# Substitutions in a minibinder against a bacterial PadR family regulator

The target was a bacterial PadR family transcriptional regulator.

Target sequence: MLNKELVAASSTPLILSILAEGESYGYEIIQRISELSEEEISWSEGMLYPVLHRLEKEELVTSEWRLMDSGRKRKYYRLNKKGVSALQEEKHQWGIVNNTLNRLWKGSYA

Starting minibinder: NDSELEEEVMRIFPEAREAFLEELRRLEREAPNGLTEEDKREAESFYEDIMSMALDEYEDRNQ

Folding the sequences together gives this model.
């Protein structure tokens, strides 16, 4: 399980990356992250929705309610153009950290 | 009725219930003169989002 600081720091790039695969809804995002992380990242509803709310206020994602075949409404989120740009910057920043650590760790194990 | 279903869903999914209650506590802490209409709309939107996700999980369990 990821510690609190890493969960907070990683939530934005993870959500933006999932939405770059296609539009999605909250429960589906939680399931996708759990699946990709082999259950090492397990988000709750209470943790996810403040981040989605912030991303929408920052105009990185947009949302709409859709009527499902069941008659129930479901809120879908999608990445917009500003969100695509933000994702590229997230990839760059995390890439710097990842590449630097990998170089150090390879030297340690060599 | 819808109110009874929503209460049952929130009872079954305590993390969703706690998330909503914590959001209400946060809004109350940040509004010493009472909740504005924007605060009330934000709380309603948050409830609808949380309820939608809880219903998704409920339906998944009952497939």
């Amino acid at each position: 399980m990821l510690n609190k600081e890493l969960v907070a720091a990683s939530s934005t790039p993870l959500i933006l990356s999932i939405l770059a695969e296609g539009e999605s809804y909250g429960y589906e995002i939680i399931q996708r992250i759990s699946e990709l992380s082999e259950e090492e990242i397990s988000w709750s509803e209470g943790m996810l929705y403040p981040v989605l709310h912030r991303l929408e206020k920052e105009e990185l994602v947009t949302s709409e309610w859709r009527l499902m075949d069941s008659g129930r409404k479901r809120k879908y989120y999608r990445l917009n153009k500003k969100g695509v740009s933000a994702l590229q910057e997230e990839k760059h920043q995390w890439g710097i950290v990842n590449n630097t650590l990998n170089r150090l760790w390879k030297g340690s194990y060599a | 009725n819808d109110s009874e279903l929503e209460e049952e869903v929130m009872r079954i999914f305590p993390e969703a219930r706690e998330a909503f209650l914590e959001e209400l506590r946060r809004l109350e802490r940040e509004a010493p003169n009472g909740l504005t209409e924007e605060d009330k709309r934000e709380a309603e939107s948050f409830y609808e989002d949380i309820m939608s996700m809880a219903l998704d999980e409920y339906e998944d369990r009952n497939q």

Every structure here was computed, and every statement about binding was inferred from those models rather than measured.

1. Leu55Met left predicted binding about the same as in the starting design, which served as the first reference. In the binder's third helix, leucine and methionine both rested against target Arg72. One nonpolar side chain apparently did the job as well as the other, and Leu55 was retained.

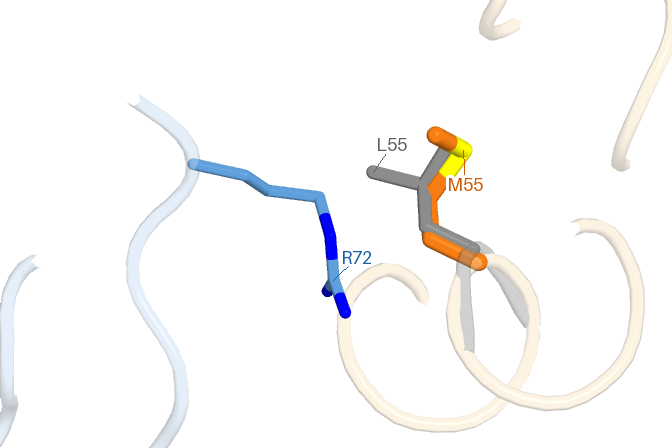
Leu55Met beside target Arg72, with the old side chain in gray, the new one in orange and the target in blue. These views use one predicted model apiece and draw its polar contacts as dashes; the description keeps to bonds found in a majority of the models.

2. Glu15Met + Asp49Gln + Glu57Asn underperformed in silico and was dropped. In the reference, Glu15 of the second helix touched target Ser44. On the third helix, Asp49 lay against target Tyr49 and formed a salt bridge with target Lys75, while Glu57 lay against target Tyr27. The mutant could not be placed reliably on the target, so its contacts were unknown and no single substitution could be blamed.

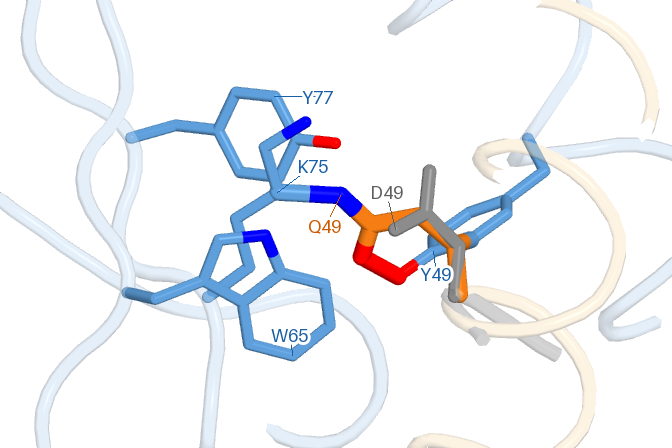
Asp49Gln with target Tyr49, Trp65, Lys75 and Tyr77.

3. Glu57Gln made no appreciable difference to the modelled interaction. Glutamine preserved the packing against target Tyr27 and removed a negative charge that had sat close to target Glu45. Relieving that potential repulsion was evidently not enough by itself, and the reference stood.

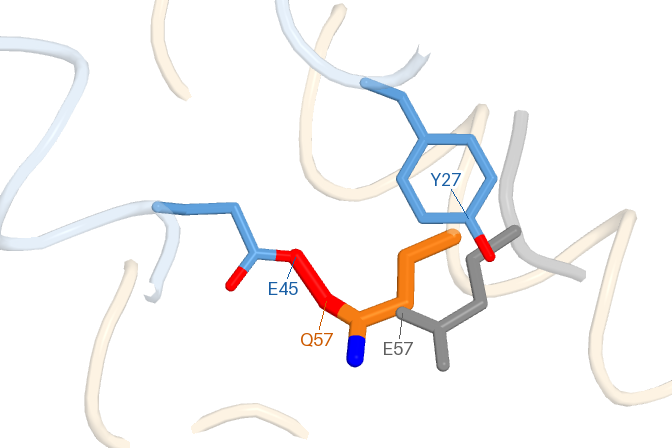
Glu57Gln near target Tyr27 and Glu45.

4. With Phe46Ala + Asp49Ala + Ser52Asp, all in the third helix, the modelled interface improved greatly, and this mutant became the reference. Both alanines still touched target Tyr49, although the salt bridge to target Lys75 was gone and binder Ile50 no longer met target Glu45. Like serine, Asp52 packed against target Trp65 and made a backbone hydrogen bond with target Arg72. It added packing against target Arg74, a salt bridge with Arg72 and a hydrogen bond to the backbone of Lys75. An acid plausibly suited this basic stretch, and smaller side chains may have let the helix settle against Tyr49, but the contributions could not be separated.

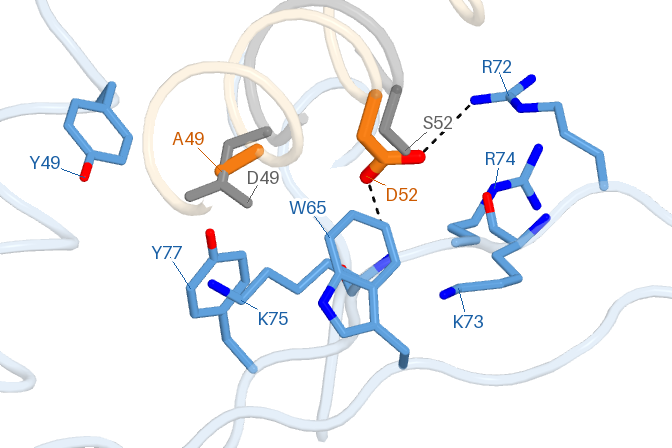
Ser52Asp and Asp49Ala with target Tyr49, Trp65, Arg72, Arg74 and Lys75.

5. Leu55Tyr was predicted to diminish binding, so leucine stayed. Tyrosine leaned on target Arg72 as leucine had, but the backbone hydrogen bond between binder Asp52 and that arginine disappeared. Since flexible methionine had been tolerated here, the bulkier, more rigid ring may have nudged Arg72 out of position.

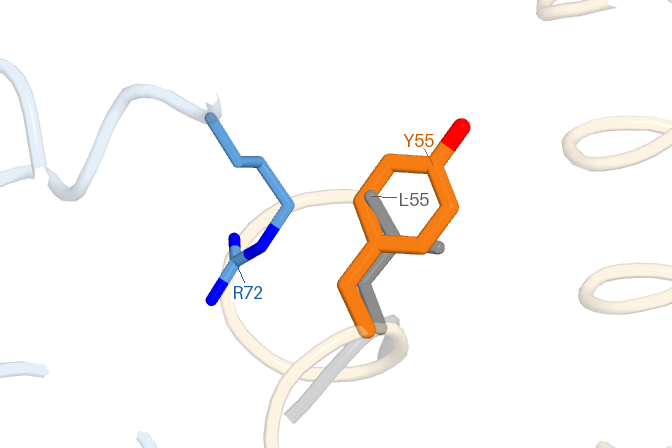
Leu55Tyr beside target Arg72.

6. Met53Ile was predicted to bind better and was carried forward as the new reference. From the third helix, methionine had reached target Gly26, Glu45, Leu48 and Tyr49. Isoleucine kept Gly26 and Glu45, gave up Leu48 and Tyr49, and picked up Tyr27. Its compact, branched shape may have fitted more snugly beside Gly26, where the absence of a side chain lets a partner approach closely.

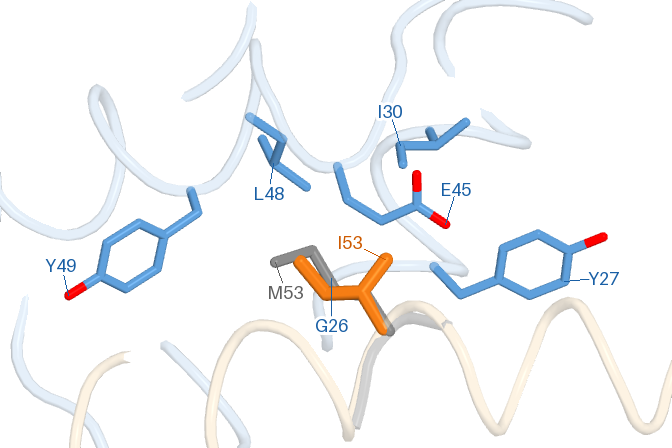
Met53Ile among target Gly26, Tyr27, Ile30, Glu45, Leu48 and Tyr49.

7. Ile53His made the modelled interaction much weaker and was discarded. Isoleucine had nestled against target Gly26, Tyr27 and Glu45, whereas the histidine mutant had no dependable placement from which to read contacts. A flat, polar ring was probably a poor match for a site that had accepted methionine and isoleucine.

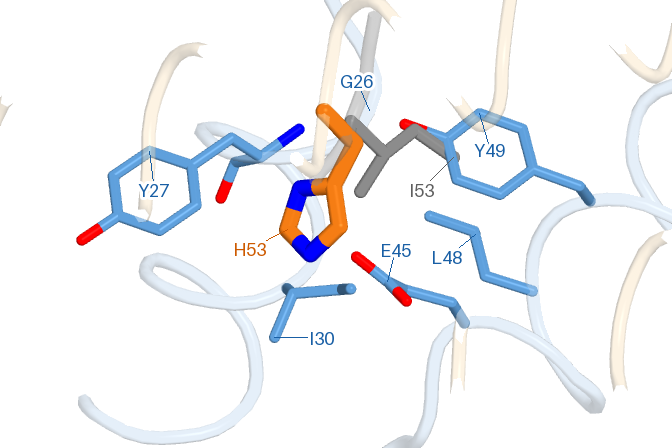
Ile53His with target Gly26, Tyr27, Ile30 and Glu45.

8. Ile53Asp also underperformed in silico by a wide margin, and Ile53 remained. Again the model did not settle on a trustworthy arrangement. In isoleucine's place, aspartate would offer little nonpolar surface to target Gly26 and Tyr27 and would bring a negative charge close to target Glu45. Together, the variants at this position suggested a need for a hydrophobic side chain.

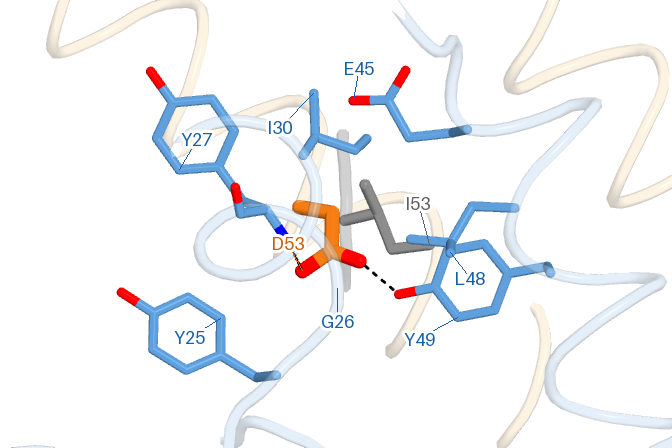
Ile53Asp with target Gly26, Tyr27, Ile30 and Glu45.

9. The modelled interface was essentially unchanged by Glu48Asp, which was not kept. Both acids, on the binder's third helix, packed against target Trp65. Shortening the side chain by a methylene group preserved the charge and the contact, so the exact length seemed to matter little.

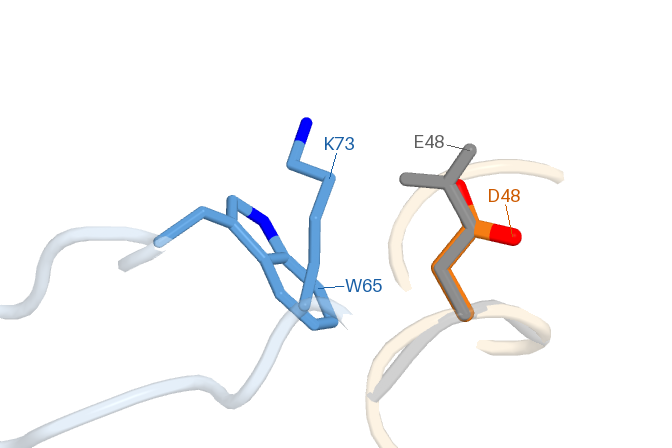
Glu48Asp near target Trp65 and Lys73.

10. Ala16Leu was predicted to bind worse, and the reference was retained. Both side chains touched target Glu45 from the second helix. With leucine, however, neighbouring Glu15 lost its packing and hydrogen bond with target Ser44, and binder Asp52 lost its backbone hydrogen bond with target Arg72. The added bulk may have pushed the binder slightly away, with effects reaching well beyond the substituted residue.

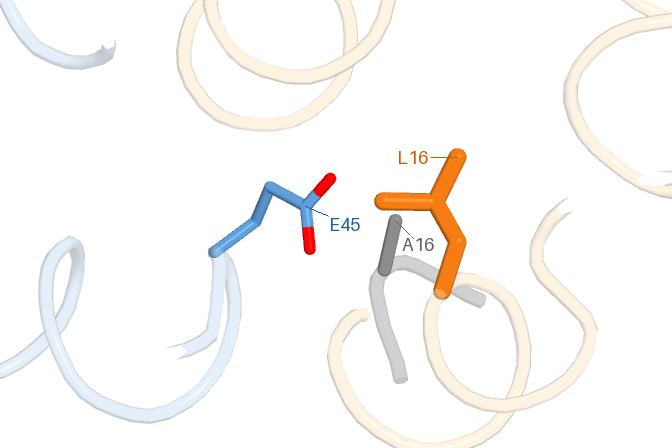
Ala16Leu beside target Glu45.

11. With Asp52Tyr, the modelled interface deteriorated sharply, so Asp52 stayed. Tyrosine still met target Trp65 and now touched target Lys73, but it lost the packing with target Arg74 and all of aspartate's polar links to target Arg72 and Lys75. Binder Asp56 also lost its salt bridge with Arg72 and its contact with target Tyr25, and binder Glu15 its hydrogen bond to target Ser44. New packing of binder Glu59 against Arg72 did not compensate. A large, uncharged ring seemed unable to replace a short acid in this network.

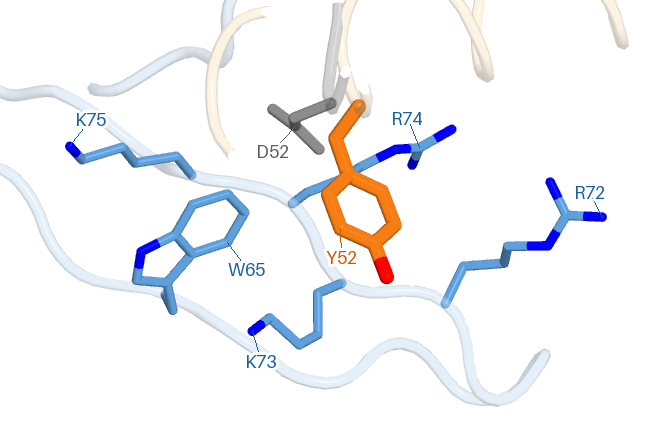
Asp52Tyr with target Trp65, Arg72, Lys73, Arg74 and Lys75.

12. Glu57Arg was predicted to boost binding, and this mutant took over as the reference. Arginine kept the packing against target Tyr27 and turned the like-charge pairing with target Glu45 into a salt bridge. Binder Ala19 and Ile50 now touched Glu45 as well, and binder Glu42 packed against target His53, although binder Glu15 lost its hydrogen bond to target Ser44. Because neutral glutamine had changed little, the gain probably came from adding an attraction rather than merely removing a repulsion.

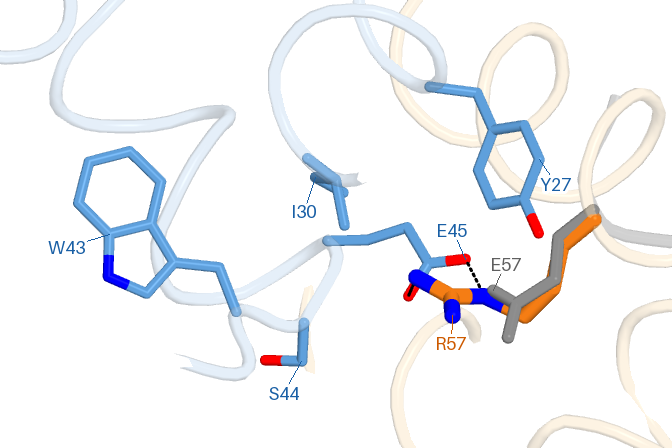
Glu57Arg with target Tyr27, Trp43, Ser44 and Glu45.

13. Ile12Val + Arg17Gln + Ala31Ser gave a much weaker modelled interaction and was set aside. These positions, in the first helix, second helix and a loop respectively, had made no consistent contact with the target. In the mutant, Val12 touched target Glu45, binder Arg11 formed a salt bridge with it, and binder Glu15 moved from target Ser44 to Gly46, hydrogen bonding to its backbone. Binder Ala16 and Ala19 lost contact with Glu45. This end of the binder seemed to have been reseated, though the contacts did not reveal which substitution was responsible.

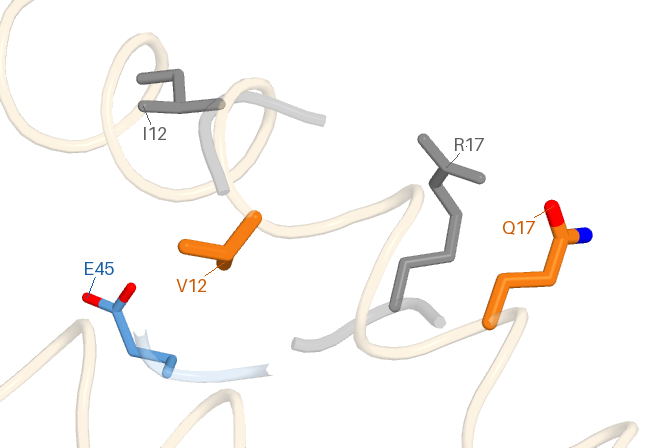
Ile12Val and Arg17Gln with target Glu45, the old binder laid onto the new pose.

14. Ala54Lys was predicted to bind far worse and was not adopted. Alanine, in the third helix, had only grazed target Glu45, whereas lysine packed against it and formed a salt bridge. Meanwhile binder Ala16 and Ala19 came away from Glu45, and binder Glu15 from target Ser44. The long side chain may have crowded out the second helix. A new salt bridge therefore had to be weighed against the packing lost around it.

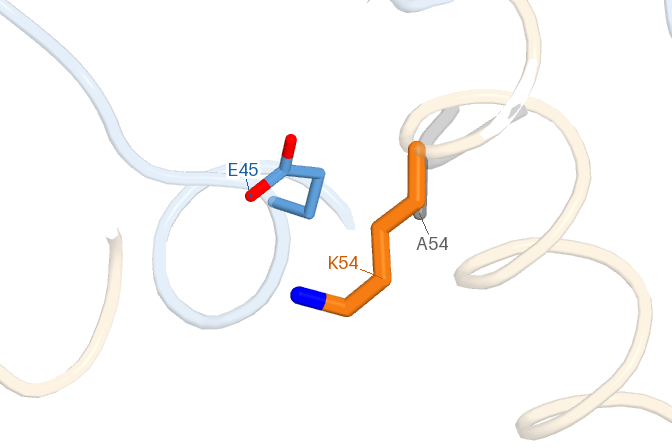
Ala54Lys beside target Glu45.

15. Ala16Tyr + Arg26Gly + Asp56Gly strongly underperformed in silico, leaving the reference in place. Tyr16 still touched target Glu45, while Gly26 in the binder's second helix lost arginine's faint contact with target His53. In the third helix, Asp56 had packed against target Tyr25 and Tyr27 and formed salt bridges with target Arg72 and Arg74; glycine merely brushed Tyr27 and Arg72. The binder shifted, and its Glu15, Ala19 and Glu42 lost their packing on the target. Bulk at position 16, the missing acid and glycine's tendency to destabilize helices could all have contributed.

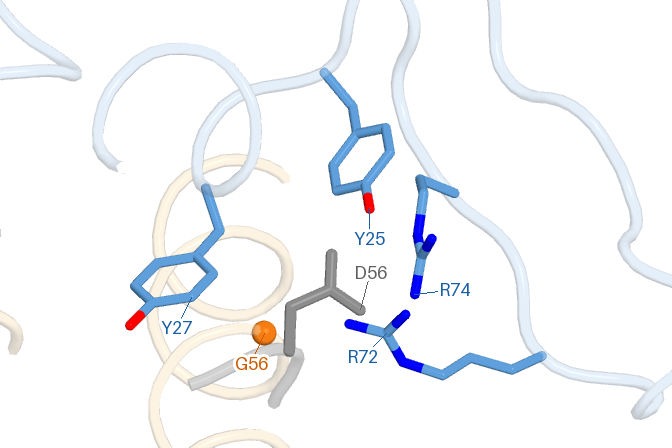
Asp56Gly with target Tyr25, Tyr27, Arg72 and Arg74.

16. Ile12Val alone left predicted binding about level with the reference and was not carried forward. Neither side chain had a lasting contact with the target. Elsewhere, binder Arg57 gained a hydrogen bond to the backbone of target Trp43, and binder Asp56 lost contact with target Tyr25. The decline in mutant 13 thus probably came from Arg17Gln, Ala31Ser or the combination of substitutions.

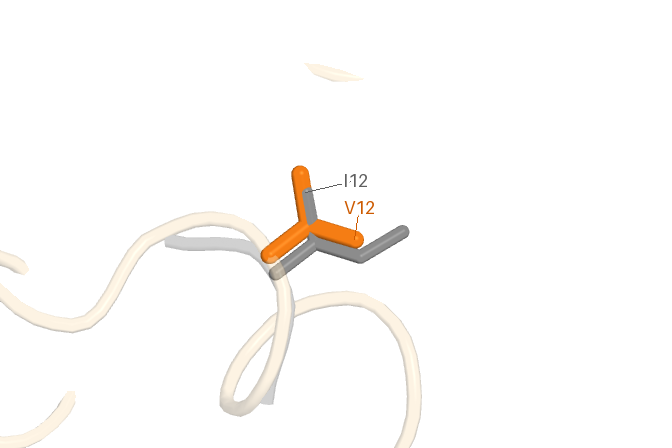
Ile12Val, with no target residue close enough to be drawn.

17. For Ala54Lys + Asp56Ser + Arg57Thr, the modelled interaction got far weaker, and the reference was kept. The mutant's placement was too uncertain to assign contacts. Serine and threonine lacked the charges with which Asp56 had paired with target Arg72 and Arg74, and Arg57 with target Glu45. However, Ala54Lys had been very unfavorable on its own, so the cost of the other substitutions could not be judged.

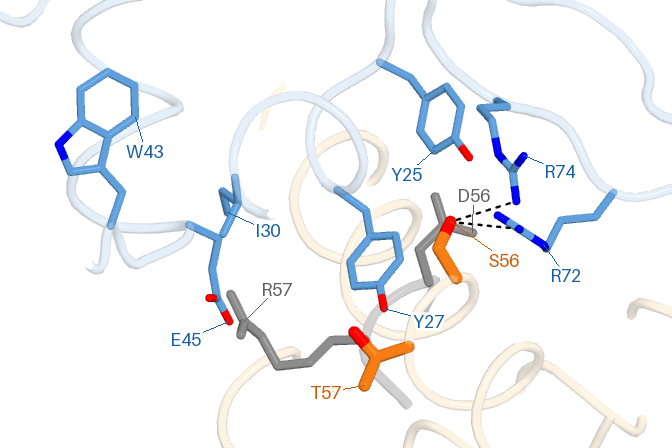
Asp56Ser and Arg57Thr with target Tyr25, Tyr27, Glu45, Arg72 and Arg74.

18. Lys40Arg neither boosted nor diminished predicted binding appreciably, and Lys40 stayed. Neither residue at this third-helix position engaged the target consistently. Exchanging one positive side chain for another away from the interface apparently gave the target nothing to respond to.

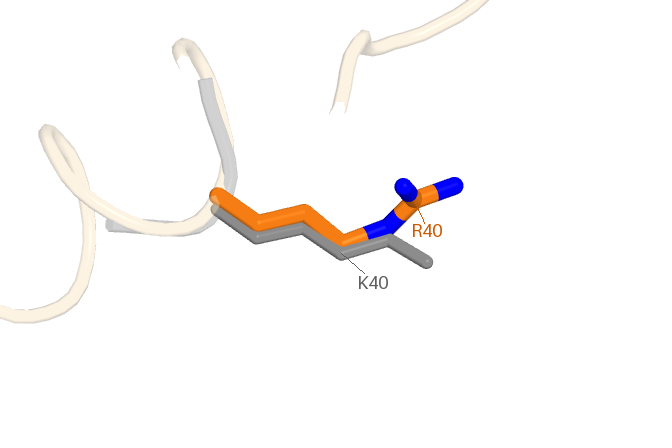
Lys40Arg, with no target residue near enough to appear.

19. Glu15Phe caused the modelled interface to deteriorate greatly and was not kept. Glutamate had packed against target Ser44 despite lying near the like-charged target Glu45. Phenylalanine lost Ser44 and made only glancing contact with Glu45. Binder Ala16 and Ile50 also left Glu45, although binder Ala54 now packed against it and binder Arg57 hydrogen bonded to the backbone of target Trp43. The large nonpolar ring probably fitted this polar edge poorly, outweighing any relief from charge repulsion.

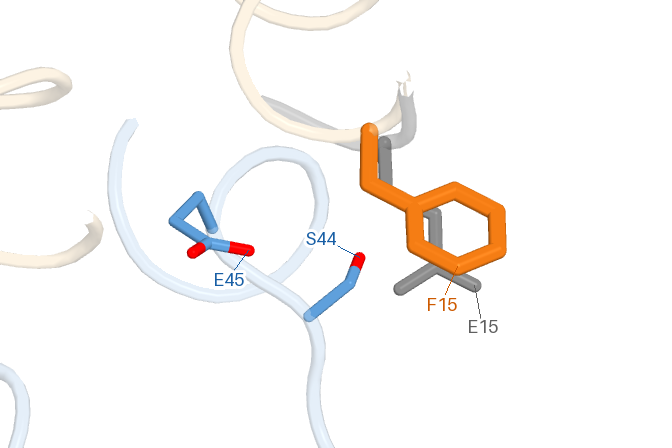
Glu15Phe near target Ser44 and Glu45.

The best design overall was mutant 12, which carried Phe46Ala + Asp49Ala + Ser52Asp + Met53Ile + Glu57Arg. It was predicted to bind far better than the starting design, and its interface was modelled with confidence.

Final minibinder: NDSELEEEVMRIFPEAREAFLEELRRLEREAPNGLTEEDKREAESAYEAIMDIALDRYEDRNQ

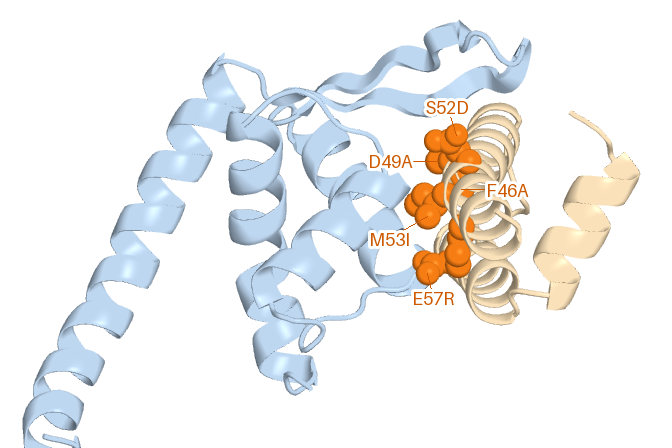
The whole final complex, with the target in pale blue, the binder in pale orange and the side chains that differ from the start as orange spheres.

For this target, the predictions favored a binder whose third helix carried a hydrophobic residue between complementary charges. Isoleucine was the best of the residues tried at binder position 53, against target Gly26, Tyr27 and Glu45. On one side, binder Asp52, Asp56 and Glu59 paired with target Arg72, and Asp56 also with Arg74, though only position 52 was tested by a single substitution. On the other, binder Arg57 paired with target Glu45 while packing against Tyr27, which binder Asp60 also hydrogen bonded.

Around this core, the favored design placed Ala46, Ala49 and Ile50 against target Tyr49, although the alanines were never assessed apart from Asp52. Binder Glu42 met target His53, and either acid at binder position 48 served against target Trp65. Near target Ser44 and Glu45, the predictions favored keeping Glu15 and small side chains at binder positions 16 and 54.

They disfavored histidine or aspartate at binder position 53, aromatic rings at 15, 52 and 55, leucine at 16 and lysine at 54. Conservative changes at 12, 40, 48 and 55 offered no predicted gain. The modelled interface rewarded matching charges where there appeared to be room for them, and tended to suffer when a larger side chain disturbed its neighbours' contacts.